# Reading a minibinder interface, side chain by side chain

Our target is a Stp1/IreP family PP2C-type Ser/Thr phosphatase from Oscillospiraceae.

Target sequence: MKAYLGCDIGRTRAENQDSIRAESYPDGVLAIVCDGMGGMENGSTASKLAIAAAEEHFQSAYHSGMSDEEICDLLRGSATVANQKVYRAAVSSRMRSRMGTTLVGAFVRQHTACIVNIGDSRAYLLPQEGELRQLTTDHTVVQLLYEQGMITAEERATHARRNELMRAVGVASRVLADIQAVPMKPGDKVLLCSDGLYNMVPPERIAEIMRQTPADQVPEVCIAAANAGGGRDNISVILLTDEQMTDTEI

Starting binder sequence: MSPQTLLDDLIQLYLMHQNTMSEKAFSDFLSTVARIVEKNPDDFKILEYDPKKSITFETKDGKKYKFERN

Modelled complex:
């Protein structure tokens, strides 16, 4: 299992407030995307603090042979530590402007993807056969309104409150993360991204890029597609796959 | 969606808005909670609602929740 990463400021933003990270472990790969929010440098401070705290906590408690449940608990703890770190930093600096970040993380092994999510960054699964499947549910006001039957699925994209988060790292002293373990089959791929990708590039095109592009080029091609679609936000992509660069040995 | 998952979502949304400086943003949040609670009468009951200040509601098991701006 390998990770391929890309992160781009986009075409219109003055600052990149996304942070991404991946790290190899004996039996899997950890990947994290954080999409920071807040004025001035507050968003990039939030995303950098969250991602560093989450990775450090994961490293400190990880060992080979952990069950899927133990990995899921570790991811939950890592998100909790990230929330505490950003929240305390915001309170200590006497910043009254809110700073916060999304956090989507995955620990992907041969047979399981363990996923943690806070916010509207996303994890997708592309099976070798079949359609791209969003693993995470967006923590947005419009997603809640849709689930309650108050707006249609289509209205989520056009609603006046479409950008309002329901959960974020660092905004309150506590936050609930969504946690899941998803079966992995040979040839399955996992993609983590910030909204700068999926707001510009429809899921059918994301799946096409993942299928038709060499693995090491997938983040770059996704970023180019998002920028061609407008590049309105920072763009972060992590691909997790067993696919490697093609080596021809004959 | 389970009633507990919905309650957790409402609490998370409250925590995102509890310290907002915008009276309009908090009032919009309270209205959202009121509408959702009213849409789920088997699981929740509004006990008191001031559209600008607070909402108090009760879950099926008798627990009470008050959302108000700091």

Every structure and binding effect we discuss is computed, not measured.

## 1. M16I

We begin with M16I, in the binder's first helix, and it is a predicted loss. Methionine lies against target L165, M166, R167, A168 and V171, while isoleucine keeps only L165 and M166. Binder M1 also loses touch with target E147. The shorter, branched side chain probably lacks the reach, so the start remains our best so far, the incumbent.

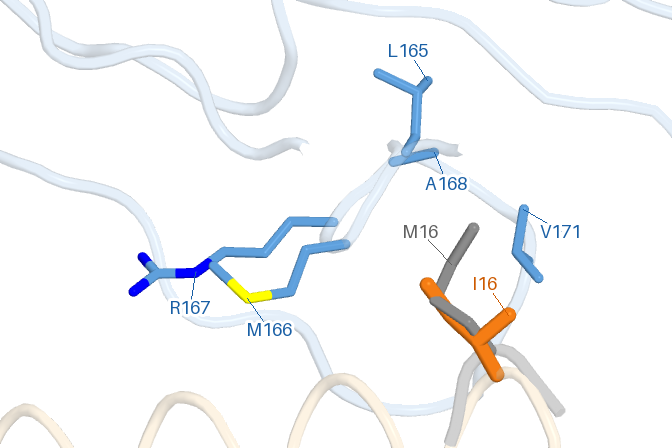
M16I is shown with the old side chain in gray, the new in orange, and target L165, M166, R167, A168 and V171 in blue. Each close-up shows one of several predicted models, with close polar atoms joined by dashes; the text follows the consensus of the predictions, so the two can differ.

## 2. T5K

T5K, in the same helix, is predicted to improve binding. Threonine has no steady partner, whereas lysine just reaches target E147. A positive charge near that acid may help, though the contact is marginal. We carry T5K forward.

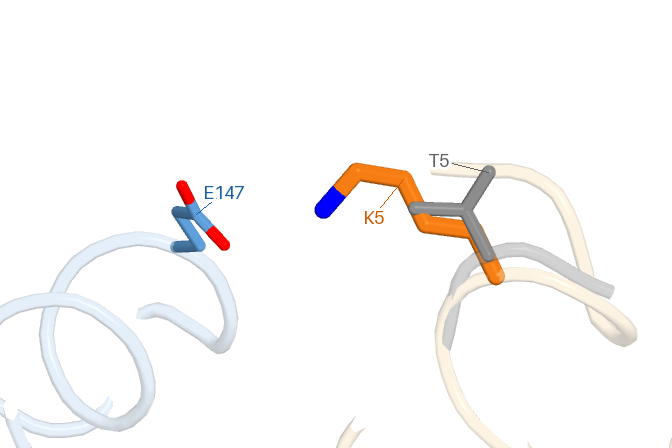
T5K appears beside target E147.

## 3. R35L

In the second helix, R35L ranks lower than the incumbent. Arginine and leucine both rest against target M150, so the contacts do not explain the loss. We keep arginine.

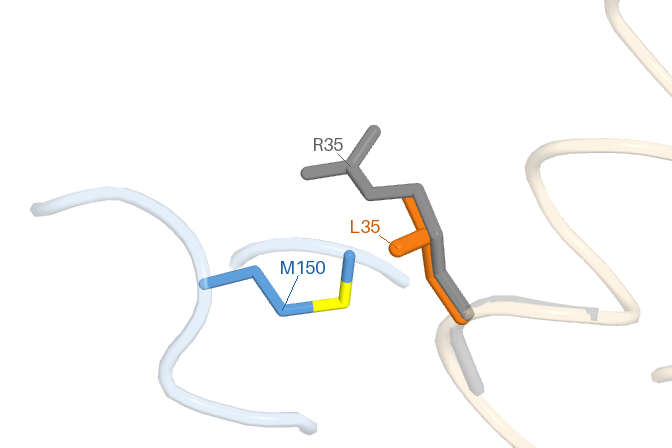
R35L is drawn with target M150.

## 4. H17Y

Back in the first helix, H17Y leaves predicted binding about the same. Histidine only brushes target E164, and tyrosine makes a hydrogen bond to it. That bond may do little more than replace bonds to water. The incumbent stays.

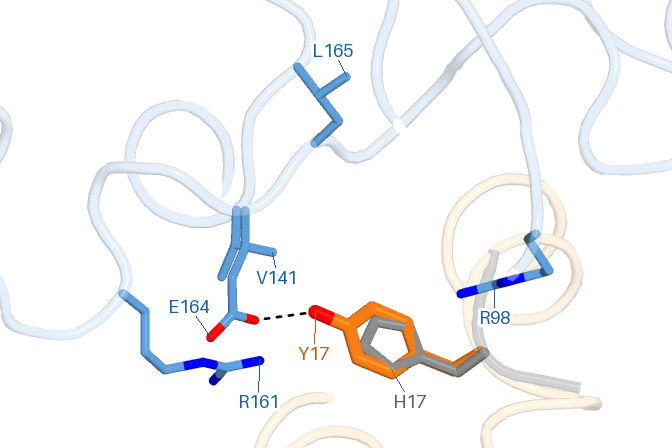
H17Y is shown among target R98, V141, R161, E164 and L165.

## 5. L6Q/Q12F

The first-helix pair L6Q/Q12F gives a large predicted loss. In the incumbent, L6 leans on target Q148, while Q12 lies along target R167, V175 and L176 and hydrogen-bonds to the L176 backbone. Phenylalanine's side chain cannot make that bond, but this design cannot be placed reliably on the target, and we cannot divide the blame.

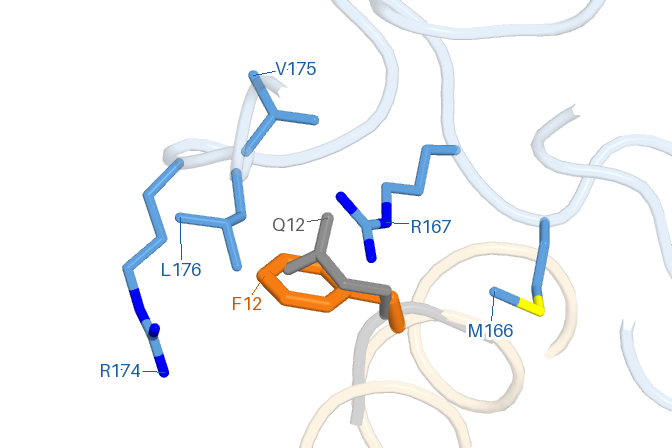
Q12F is shown with target M166, R167, R174, V175 and L176.

## 6. Q12D/R35Y

With a replacement in each helix, Q12D/R35Y is a far poorer predicted binder. Aspartate is shorter than glutamine and lacks its amide, which could cost the bond to target L176. Tyrosine puts a rigid ring where flexible arginine meets target M150. Either might hurt, but the modelled pose is too uncertain to tell us.

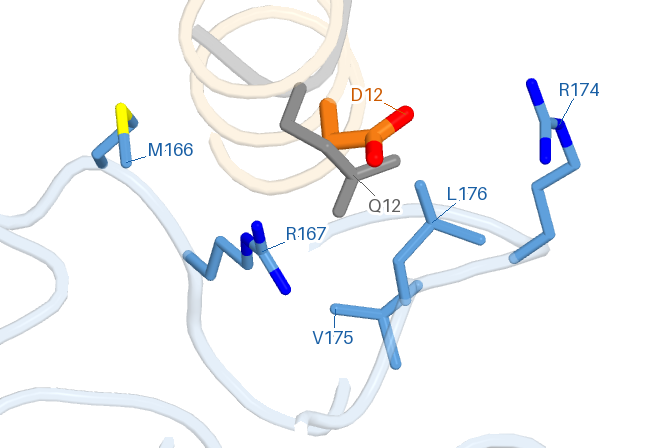
Q12D is laid onto the earlier design's pose, beside target M166, R167, R174, V175 and L176.

## 7. L15E

L15E, in the first helix, is computed to be unfavorable. Glutamate keeps leucine's contact with target A172 and even adds a salt bridge to target R174. Perhaps pulling water away from the carboxylate costs more than the bridge returns. Leucine stays.

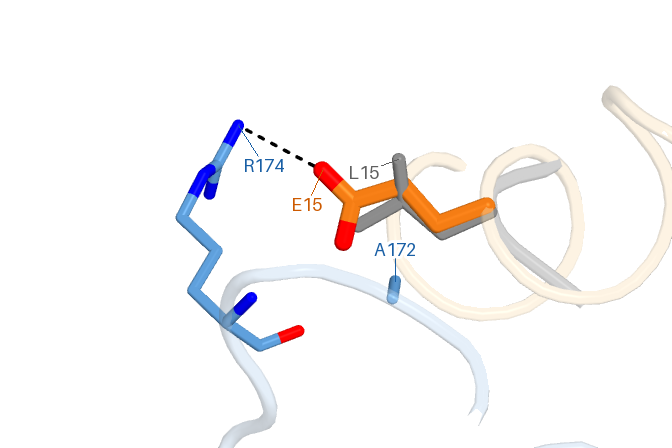
L15E appears with target A172 and R174.

## 8. M21D

Now take M21D, in the loop between the helices: a predicted gain. Methionine makes no lasting contact, while aspartate forms a salt bridge with target R98. The likely benefit is a complementary charge added without giving up an existing contact. This design becomes the incumbent, carrying T5K/M21D.

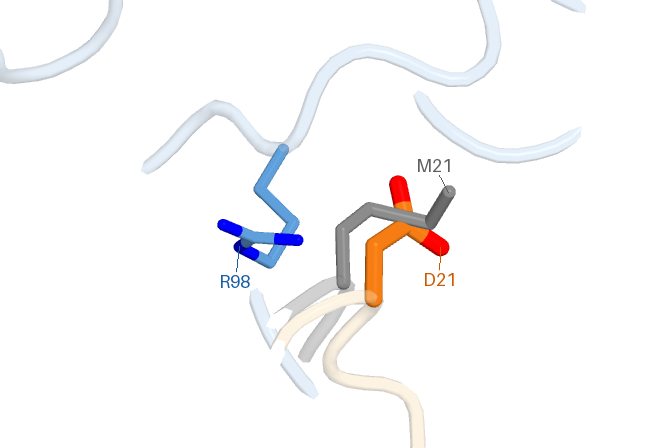
M21D is drawn beside target R98.

## 9. H17E/D28S

H17E/D28S ranks far lower. Where histidine grazes target E164, glutamate brings negative charge close to negative charge. At binder position 28, in the second helix, aspartate and serine alike make only glancing contact with target R161. Repulsion is a plausible cause, although neither replacement is tested alone.

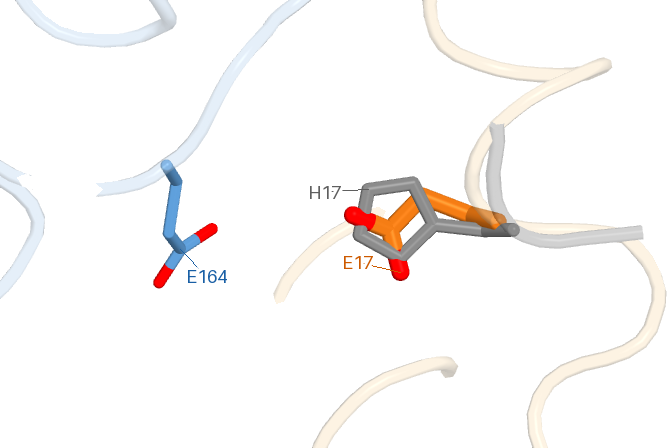
H17E is shown next to target E164.

## 10. L6S/T32A

L6S/T32A is predicted to impair binding severely. Serine trades leucine's packing against target Q148 for a hydrogen bond. In the second helix, alanine loses threonine's hydrogen bond to target R161 and scarcely reaches it. Binder D9 gains contact with target L144, but the new interactions apparently cannot repay what the smaller side chains give up.

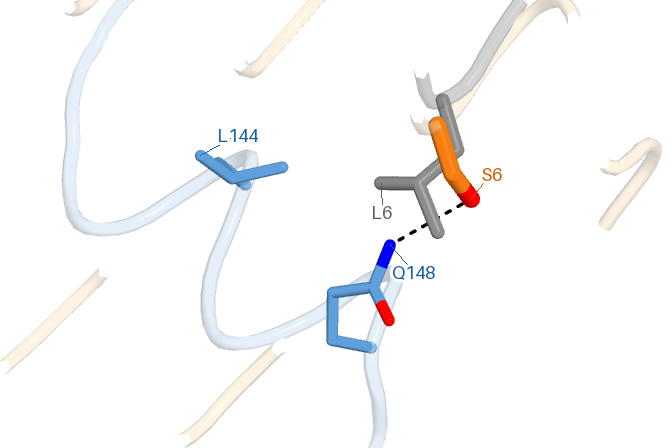
L6S appears with target L144 and Q148.

## 11. Q12F/L13I

For the first-helix neighbors Q12F/L13I, the predicted loss is large. Phenylalanine still touches target R167, V175 and L176, but the backbone hydrogen bond is gone. Isoleucine, like leucine, meets target M166. Elsewhere, binder D9 gains target L144 and binder D8 loses target L176. The missing bond would fit every design that replaces Q12, though each also carries a second replacement.

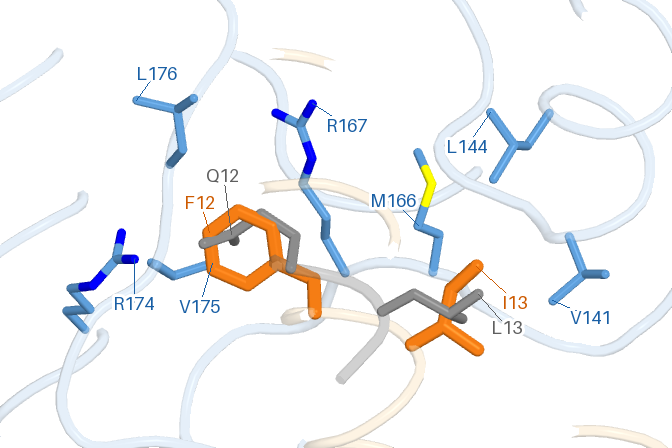
Q12F/L13I is shown with target V141, L144, M166, R167, R174, V175 and L176.

## 12. H17Y

H17Y returns, now alongside M21D, and ranks about level with the incumbent. Once more, a faint contact with target E164 becomes a hydrogen bond with no clear predicted benefit. We keep histidine.

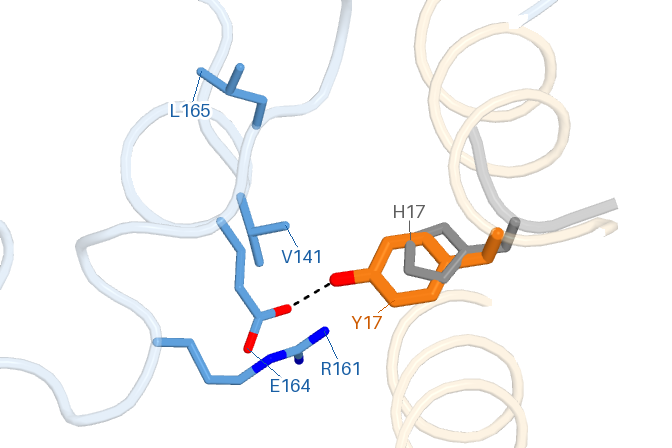
H17Y is drawn with target V141, R161, E164 and L165.

## 13. D8F/I36F

D8F/I36F is computed to be strongly unfavorable. In the incumbent, first-helix D8 touches target L176, and second-helix I36 nestles among target L144, Q148 and M150. Aromatic rings may be too bulky for either site, but without a trustworthy pose that remains a guess.

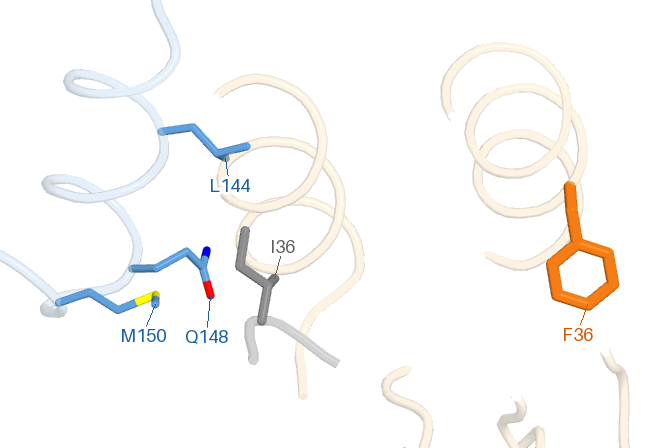
I36F is overlaid on the earlier design's pose, with target L144, Q148 and M150.

## 14. L15A/M16F

Next, L15A/M16F makes a much poorer predicted binder. Alanine only skims target V171 and A172, where leucine sits against A172. Phenylalanine keeps all of methionine's partners and adds target M37. Touching more need not mean fitting better: a rigid ring may suit this site less than a flexible chain, though this design cannot separate the two replacements.

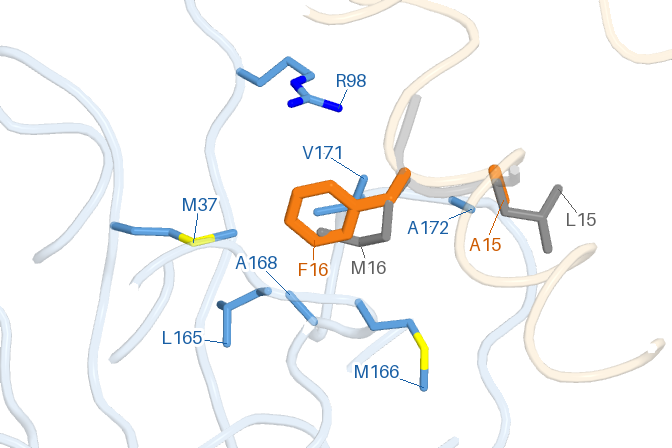
L15A/M16F appears among target M37, R98, L165, M166, A168, V171 and A172.

## 15. H17Y/F29M

H17Y/F29M ranks higher. In place of histidine's faint contact with target E164, tyrosine now lies against target L165 and hydrogen-bonds to its backbone. In the second helix, methionine lightly touches target R161, where phenylalanine has no steady contact. Binder D28 also comes near the like charge of target E164.

Since H17Y alone is neutral on this same incumbent, F29M seems to contribute, either directly or by letting tyrosine settle differently. We carry both forward.

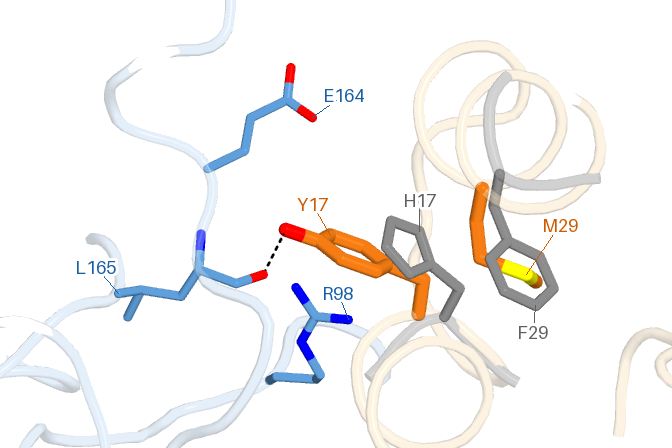
H17Y/F29M is shown with target R98, E164 and L165.

## 16. L15A

L15A by itself is computed to be roughly neutral. Leucine in the current incumbent rests against target R174, while alanine just grazes target V171 and A172. Leucine's bulk therefore seems dispensable, which points toward M16F as the trouble in design 14, although the background differs. The incumbent stands.

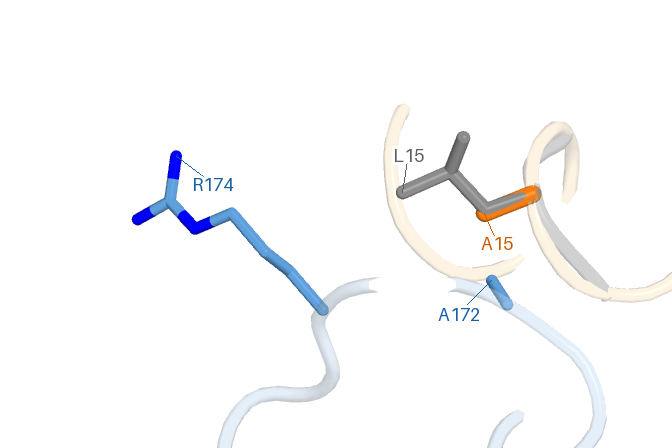
L15A is drawn beside target A172 and R174.

## 17. N40T

N40T, in the loop after the second helix, brings essentially no predicted change. Asparagine's hydrogen bond to target Q148 gives way to a slight touch, suggesting that this bond contributes little. We retain asparagine.

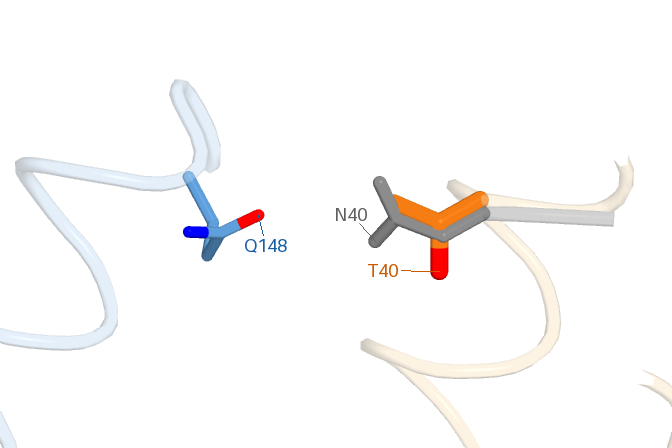
N40T appears with target Q148.

## What this target wants from a binder

Our best design carries T5K/H17Y/M21D/F29M and is a far better predicted binder than the start, with a confidently modelled interface.

Final binder sequence: MSPQKLLDDLIQLYLMYQNTDSEKAFSDMLSTVARIVEKNPDDFKILEYDPKKSITFETKDGKKYKFERN

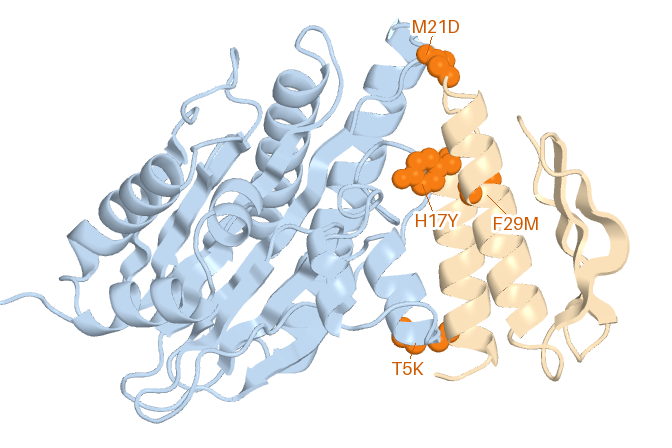
The whole final complex shows the target in pale blue and the binder in pale orange, with the T5K/H17Y/M21D/F29M side chains as orange spheres.

So what do the predictions favor? On the binder's first helix, they favor a long, flexible methionine at 16, reaching across target L165 to A168 and V171. They appear to favor glutamine at 12 for its bond to the target L176 backbone. Around these, binder L6 meets target Q148, binder L13 meets target M166, and binder D9, never varied, forms a salt bridge with target R167.

On the second helix, they prefer arginine to leucine at 35. They also support keeping a hydrogen-bonding threonine at 32 and an aliphatic isoleucine at 36, although that evidence, as for positions 6, 12 and 13, comes from paired replacements.

At the edges, they favor complementary charge: lysine at 5 near target E147, and aspartate at 21 toward target R98, though neither is a steady contact in the final model. Tyrosine at 17 is favored together with methionine at 29, while positions 15 and 40 tolerate alanine and threonine, respectively.

Finally, the predictions argue against isoleucine at 16 and glutamate at 15. More tentatively, they discourage an acid at 17 facing target E164, and aromatic bulk at binder positions 8, 12, 16 and 36.